Designing a nanobody against a phage tail assembly chaperone

A tryptophan, set in a loop just after two aspartates, is the most distinctive residue of this site on a tail assembly chaperone from Caudoviricetes. The site also takes in several strands and a further loop bearing a phenylalanine. All structures and effects described here are predictions, and no binding measurement enters into them.

Target sequence: MSTTVREVGTITVETKIEIEVVKLNPDRLELRAGDQVIAAASLDDWSGKRVVDINLVSNFTNAFYVPDENEAIDALEDIGQLYLALKKGDL

Starting nanobody: QVQLVESGGGLVQAGGSLRLSCAASGYTSGLNKMGWYRQAPGKERELVAGILLGLGATYYADSVKGRFTISRDNAKNTVYLQMNSLKPEDTAVYYCAARSLSPPDYWYWGQGTQVTVSS

Structure prediction before any mutation:
Amino acid sequence: MSTTVREVGTITVETKIEIEVVKLNPDRLELRAGDQVIAAASLDDWSGKRVVDINLVSNFTNAFYVPDENEAIDALEDIGQLYLALKKGDL
Amino acid sequence: QVQLVESGGGLVQAGGSLRLSCAASGYTSGLNKMGWYRQAPGKERELVAGILLGLGATYYADSVKGRFTISRDNAKNTVYLQMNSLKPEDTAVYYCAARSLSPPDYWYWGQGTQVTVSS
């Protein structure tokens, strides 16, 4: 069960889509556009570090480290704002 | 859904080398890490080597550091495991694994390839 920790915004075309940062558990946050995960932050079990992964480009993910959960939430919000700007520009 | 196909396993003498390949197909844009696990008879499956696809960071089990190298091609759909200075204790079934960002958070596995190192 997820909990929304930050509302990022909405896009409206024919169907309104919520863009939000949700917390799934203490080690995982997701930036969702409706049911689609467009970025996530997790405590990676191989590295032991928090990693933000961006899934906006087919066959290529960008990622970076963040020091804690608050920085992860802020980063996901920033990515969400970029996503919103790109979607508005596509129309 | 992602399909993983391993190749490159076989029989090799101690001190020899093998190169394993794992090709991913299907919806691969959501993958965030890929790697190799191995399982010897009577043992638990263990991480051998992994790569975080976004960062390019690599990880190795202590038992293979300096001998094995994980890498990927420019398309990021194929990972390789170069295994040098092979030892009999490296004998196992090697599984390619990939993890997805998409819910539910879960792993995809290949069917495995046998590596046998004779003394």

Numbering runs sequentially along each chain, without an antibody scheme. Every edit is in the binder, and each mutant is built on and compared with the reference, the best design so far.

At the start, the binder's Tyr37, Leu47, Leu52, Tyr59 and Trp107 gather around target Trp46, as does Lys33, which also forms salt bridges with target Asp44 and Asp45. Binder Leu55 lies against target Ala63 and Tyr65, and binder Leu101 against target Asp53 and Asn55.

(1) I51Y, in CDR2, is predicted to be tolerated, and the reference stays. Isoleucine and tyrosine alike only graze target Trp46, so the larger ring adds little. Elsewhere, binder Ser29 trades its contact with target Ser58 for a backbone hydrogen bond to target Asn55.

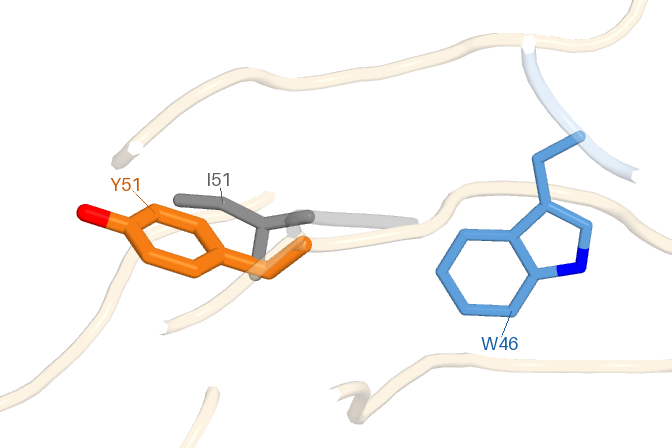
I51Y beside target Trp46, with the old side chain in gray, the new one in orange and target residues in blue. Each close-up shows one of several predicted models, with close polar atoms joined by dashes; only those that persist from model to model count as bonds in the text.

(2) For L53F, also in CDR2, the predicted effect is neutral. Neither side chain makes a lasting contact with the target, which probably explains why one hydrophobic residue serves as well as the other. The edit is not kept.

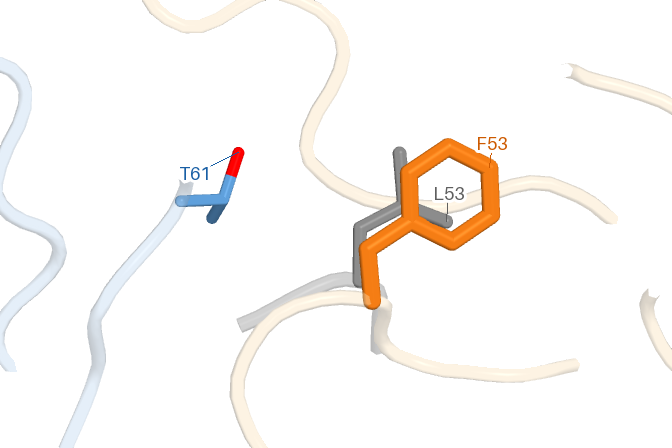
L53F, shown with target Thr61.

(3) Together, G54S and L55K are predicted to destabilize the complex. In the reference, these CDR2 residues face a target strand: Gly54 lightly touches Thr61, Asn62 and Ala63, while Leu55 rests on Ala63 and Tyr65. The mutant yields no reliable binding pose. Serine may crowd the strand, or lysine may bring a charge to a largely nonpolar patch, but the two effects cannot be separated.

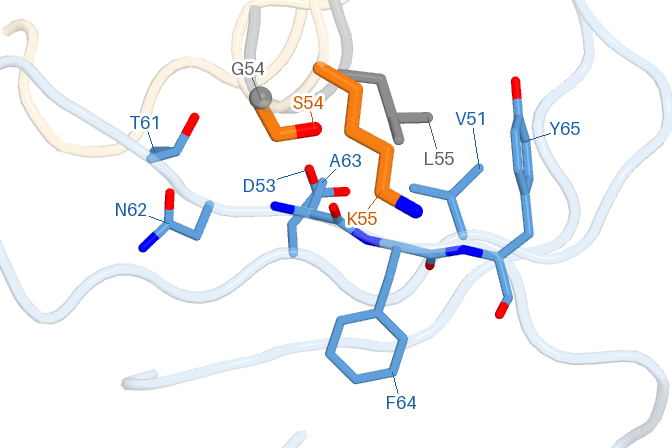
G54S and L55K laid onto the reference pose, near target Val51, Asp53 and the stretch from Thr61 to Tyr65.

(4) The pair I51L and D105N is predicted to be harmless, though no better than the reference, which stands. Leucine at 51 remains as marginal to target Trp46 as isoleucine. In CDR3, Asn105 settles against target Arg28, which the aspartate only brushes, while binder Ser29 loses touch with target Ser58.

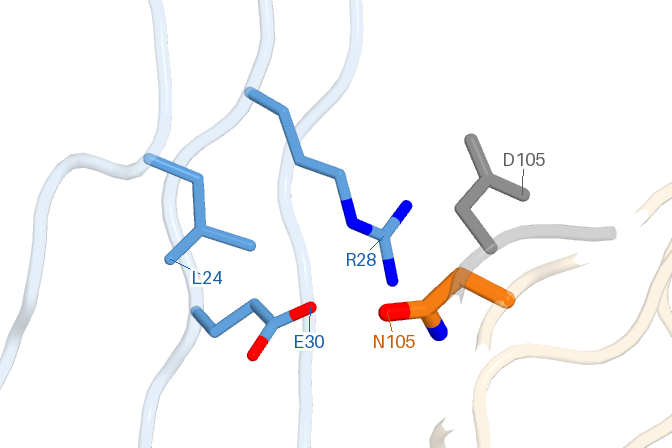
D105N with target Leu24, Arg28 and Glu30.

(5) L31W with A57D is predicted to be advantageous. In CDR1, Leu31 hardly reaches target Thr61, whereas Trp31 makes a backbone hydrogen bond to it. In CDR2, Asp57 turns alanine's faint contact with target Tyr65 into a hydrogen bond, as suits a carboxylate beside a phenolic hydroxyl. Either edit could account for the gain, and both enter the new reference.

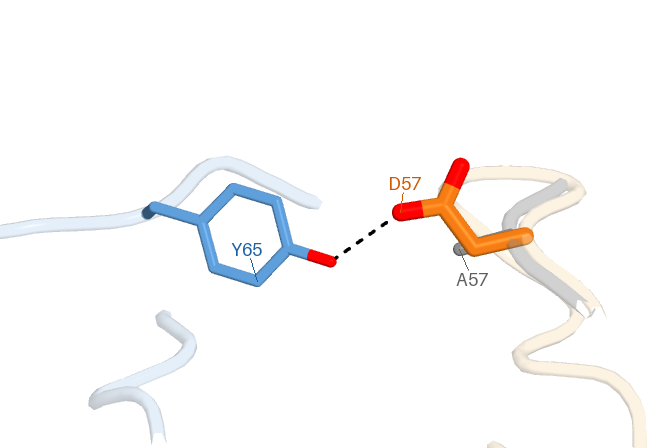
A57D next to target Tyr65.

(6) K33N, in CDR1, is predicted to be severely damaging. Lys33 pairs with target Asp44 and Asp45 and also lies against target Trp46; with asparagine, no dependable pose emerges. A short, neutral amide presumably replaces neither the charge nor the long aliphatic stem. As this edit is made alone, it is direct evidence for the lysine's importance in the model.

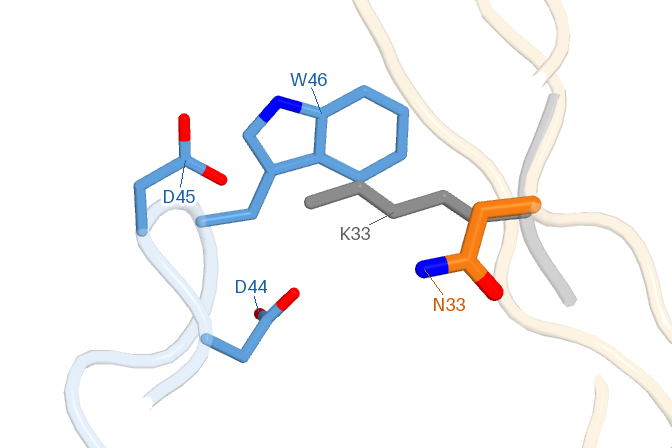
K33N laid onto the reference pose, with target Asp44, Asp45 and Trp46.

(7) The predicted effect of P103V, in CDR3, is positive, and this mutant becomes the reference. Neither proline nor valine holds a steady contact with the target. The gains appear in CDR1, where Thr28 and Trp31 now pack against target Phe60 and Gly30 forms a backbone-to-backbone hydrogen bond with target Asn59. Binder Tyr37 gives up its hydrogen bond to target Trp46. Removing the proline may let the binder seat differently, although local contacts do not explain the result.

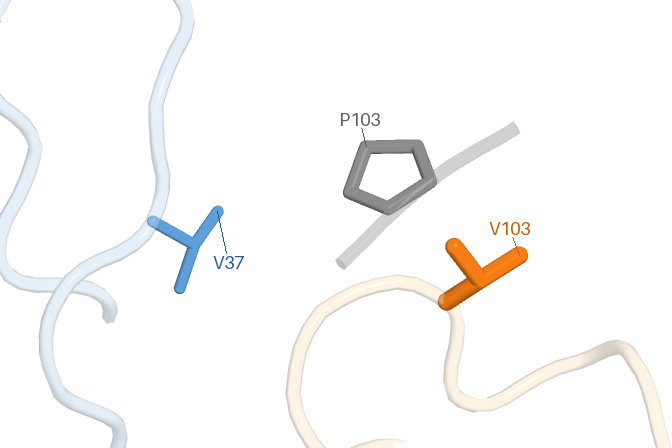
P103V, shown with target Val37.

(8) L52V is predicted to destabilize the complex greatly. Leu52 in CDR2 packs against target Asp44 and Trp46, but valine, one carbon shorter, keeps only a glancing contact with the tryptophan. The binder's Thr28 and Gly30 also lose their new contacts with target Phe60 and Asn59. Hydrophobicity alone seems insufficient here without leucine's reach.

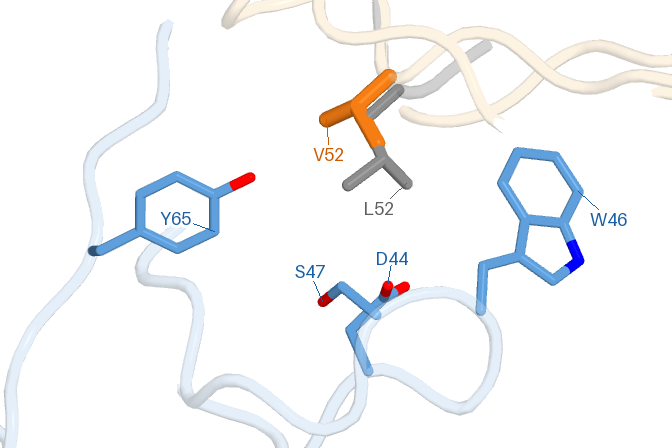
L52V among target Asp44, Trp46, Ser47 and Tyr65.

(9) A mutant carrying G30S and D57A is predicted to be inferior to the reference. Ser30 hydrogen-bonds to target Asn55 and touches target Thr61, but lacks glycine's backbone bond with target Asn59, which binder Trp31 now takes up. Ala57 loses the hydrogen bond to target Tyr65, and so does binder Tyr59. Binder Ser29 also loses its bond to target Asn55. The weaker hold on the tyrosine and the rearranged CDR1 are both plausible causes.

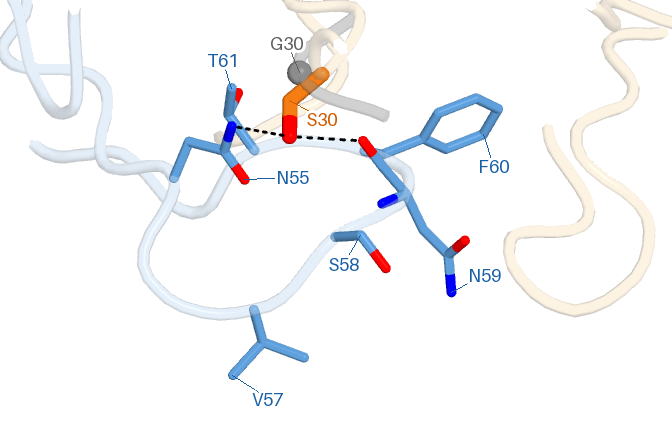
G30S with target Asn55 and the stretch from Val57 to Thr61.

(10) For G35I, at the end of CDR1, the predicted effect is negative. Isoleucine packs against target Trp46, which glycine scarcely meets, but binder Leu47 loses that same tryptophan and binder Tyr59 loses target Ser47. Contacts with target Phe60 shift as well. The added bulk appears to displace existing partners, so a new contact need not be a net gain.

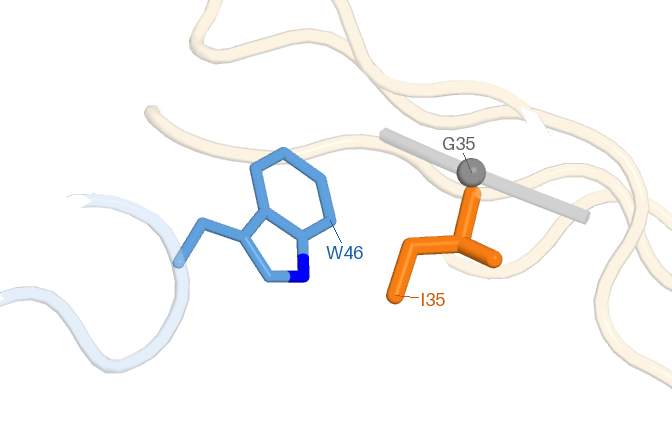
G35I beside target Trp46.

(11) L55I and L101I together are predicted to stabilize the complex greatly, and both pass into the reference. Ile55 keeps the partners that leucine has by this stage: target Val51, Ala63, Phe64 and Tyr65. In CDR3, Ile101 retains the backbone hydrogen bond to target Arg28 and the packing on target Ala39, Asp53 and Thr61, and adds target Val37, Ala40 and Asn55. Binder Gly30 gains a backbone bond to target Asn55, while binder Ser102 leaves target Val37. Beta-branched side chains may fit these strand surfaces more closely, but neither edit can claim the credit alone.

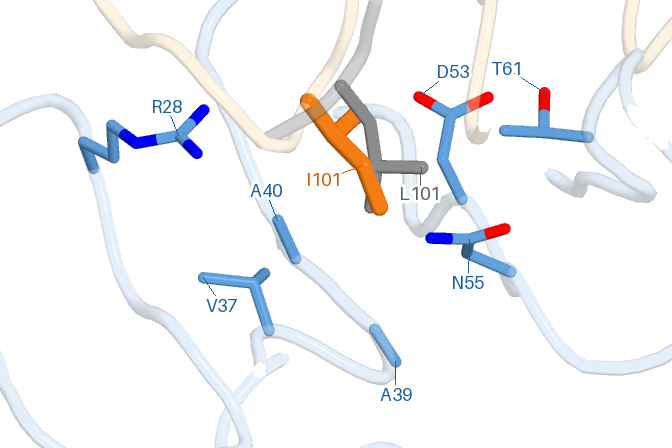
L101I with target Arg28, Val37, Ala39, Ala40, Asp53, Asn55 and Thr61.

(12) Reverting two positions with W31L and I101L is predicted to be harmful. Trp31 packs against target Asn59 and Phe60 and makes backbone bonds with target Asn59 and Thr61; leucine retains only a slight touch on Thr61. Leu101 keeps all of isoleucine's partners except target Ala40. The contact loss is greater at 31, suggesting that the tryptophan holds CDR1 against the target loop, though this pair does not isolate it.

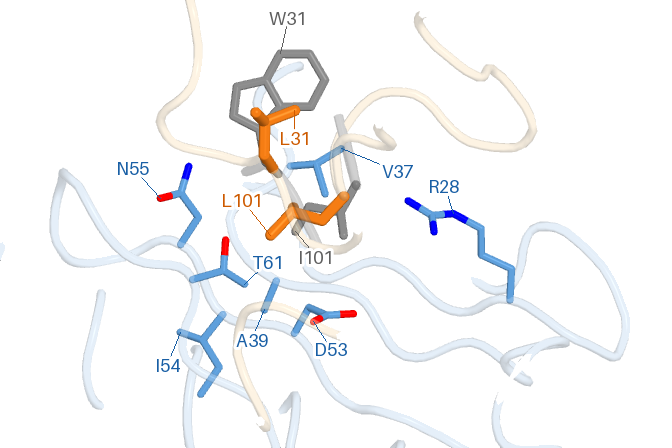
W31L and I101L, with target residues including Arg28, Val37, Ala39, Asp53, Asn55 and Thr61.

(13) S29R combined with I55L has a negative predicted effect. In CDR1, Arg29 preserves serine's hydrogen bond to target Asn55, adds one to the backbone of target Leu56, and replaces packing on target Asn59 with a backbone bond. Leu55 touches the same residues as isoleucine, and binder Met34 loses target Phe60. The contacts offer no clear explanation, and the extra hydrogen bonds bring no overall benefit.

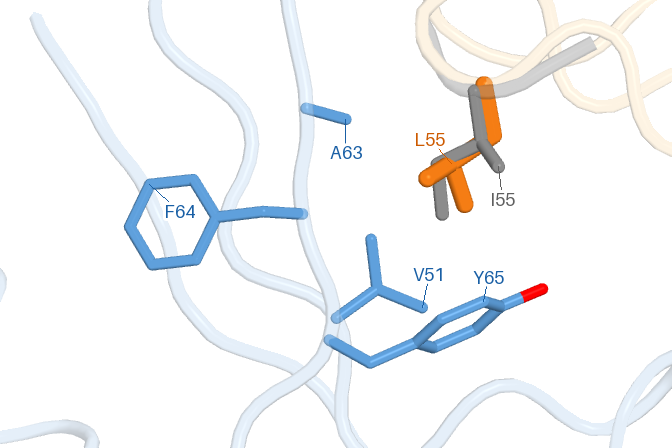
I55L against target Val51, Ala63, Phe64 and Tyr65.

(14) L52Q with I55L is predicted to be highly damaging. Gln52 hydrogen-bonds to target Asp53 but abandons leucine's packing on target Asp44, Trp46 and Tyr65. Position 55 again keeps its partners. Binder Tyr37 regains its bond to target Trp46, while binder Gly54 loses a backbone bond with target Ala63 and binder Met34 loses target Phe60. Given the valine result, lost packing at 52 is the likelier main cause.

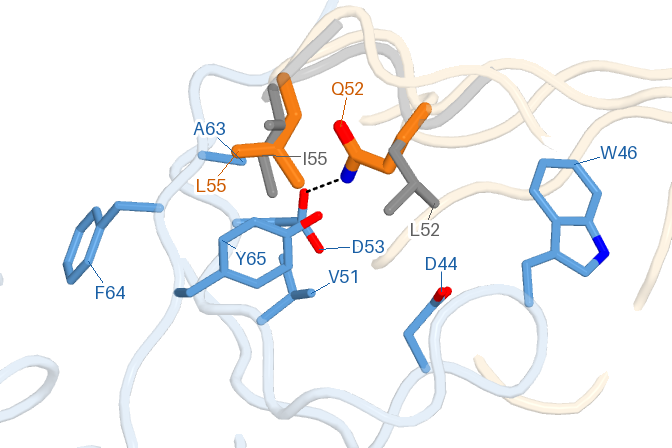
L52Q and I55L, with target Asp44, Trp46, Val51, Asp53 and the stretch from Ala63 to Tyr65.

(15) The combination of G30N and L52W is predicted to be very harmful. Trp52 touches target Asp44 and Val51 but no longer Trp46 or Tyr65. Asn30 only skims target Asn55 and lacks glycine's backbone bonds to target Asn55 and Asn59. Nearby, binder Ser29 loses its bond to target Asn55, and binder Trp31 loses target Phe60 and a backbone bond with target Thr61. Both positions may be overfilled, and a restored bond from binder Tyr37 to target Trp46 does not compensate.

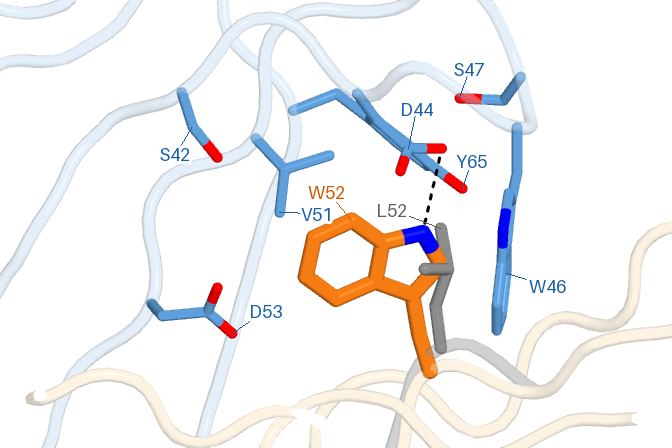
L52W with target residues including Asp44, Trp46, Val51 and Tyr65.

(16) G30A with I51L is predicted to destabilize the complex. Ala30 rests against target Asn55 but forms neither of glycine's backbone bonds, and binder Ser29 and Trp31 suffer the same losses as in the previous mutant. Leu51 stays peripheral to target Trp46, while binder Tyr37 gains packing there. Since I51L is tolerated in mutant 4, alanine is the probable cause: even a methyl group may disturb this close backbone fit.

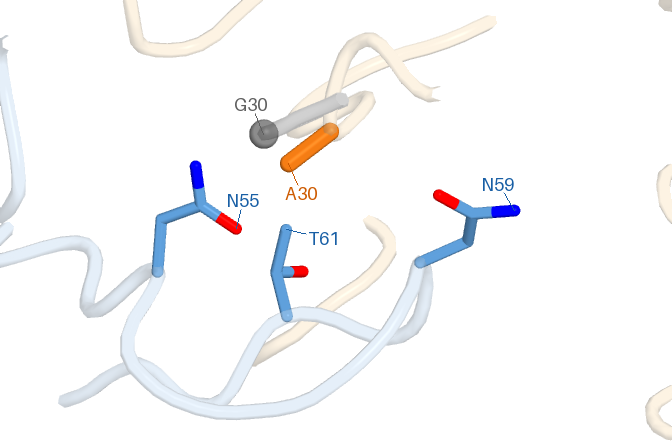
G30A with target Asn55, Asn59 and Thr61.

The best design overall is mutant 11, which carries L31W, L55I, A57D, L101I and P103V. It is predicted to be far superior to the start, and its interface is modelled with confidence.

Final nanobody: QVQLVESGGGLVQAGGSLRLSCAASGYTSGWNKMGWYRQAPGKERELVAGILLGIGDTYYADSVKGRFTISRDNAKNTVYLQMNSLKPEDTAVYYCAARSISVPDYWYWGQGTQVTVSS

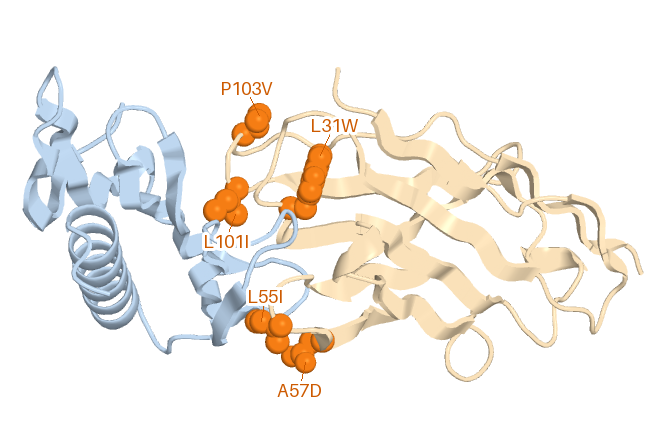
The whole final complex, with the target in pale blue, the binder in pale orange and the side chains that differ from the start as orange spheres.

Around target Asp44, Asp45 and Trp46, the predictions favor a long, positive lysine at binder position 33 and a leucine at 52. Every shorter, more polar or bulkier replacement tried at 52 appears in a mutant with a large predicted loss. Added bulk at 35 is also disfavored, whereas 51 and 53 accept the substitutions tried.

Along target Asn55 and the loop from Asn59 to Thr61, the predictions favor a CDR1 that pairs backbone to backbone, with Ser29, Gly30 and Trp31, and no side chain at 30. On the target strands, they favor nonpolar isoleucines at binder positions 55 and 101, Gly54 beside target Ala63, and a hydrogen-bond acceptor, Asp57, for target Tyr65. These preferences rest on paired edits and are less certain individually. Valine is preferred to proline at binder position 103, apparently through an indirect effect. Throughout, the predictions argue against gaining a new contact at the cost of established packing or backbone hydrogen bonds.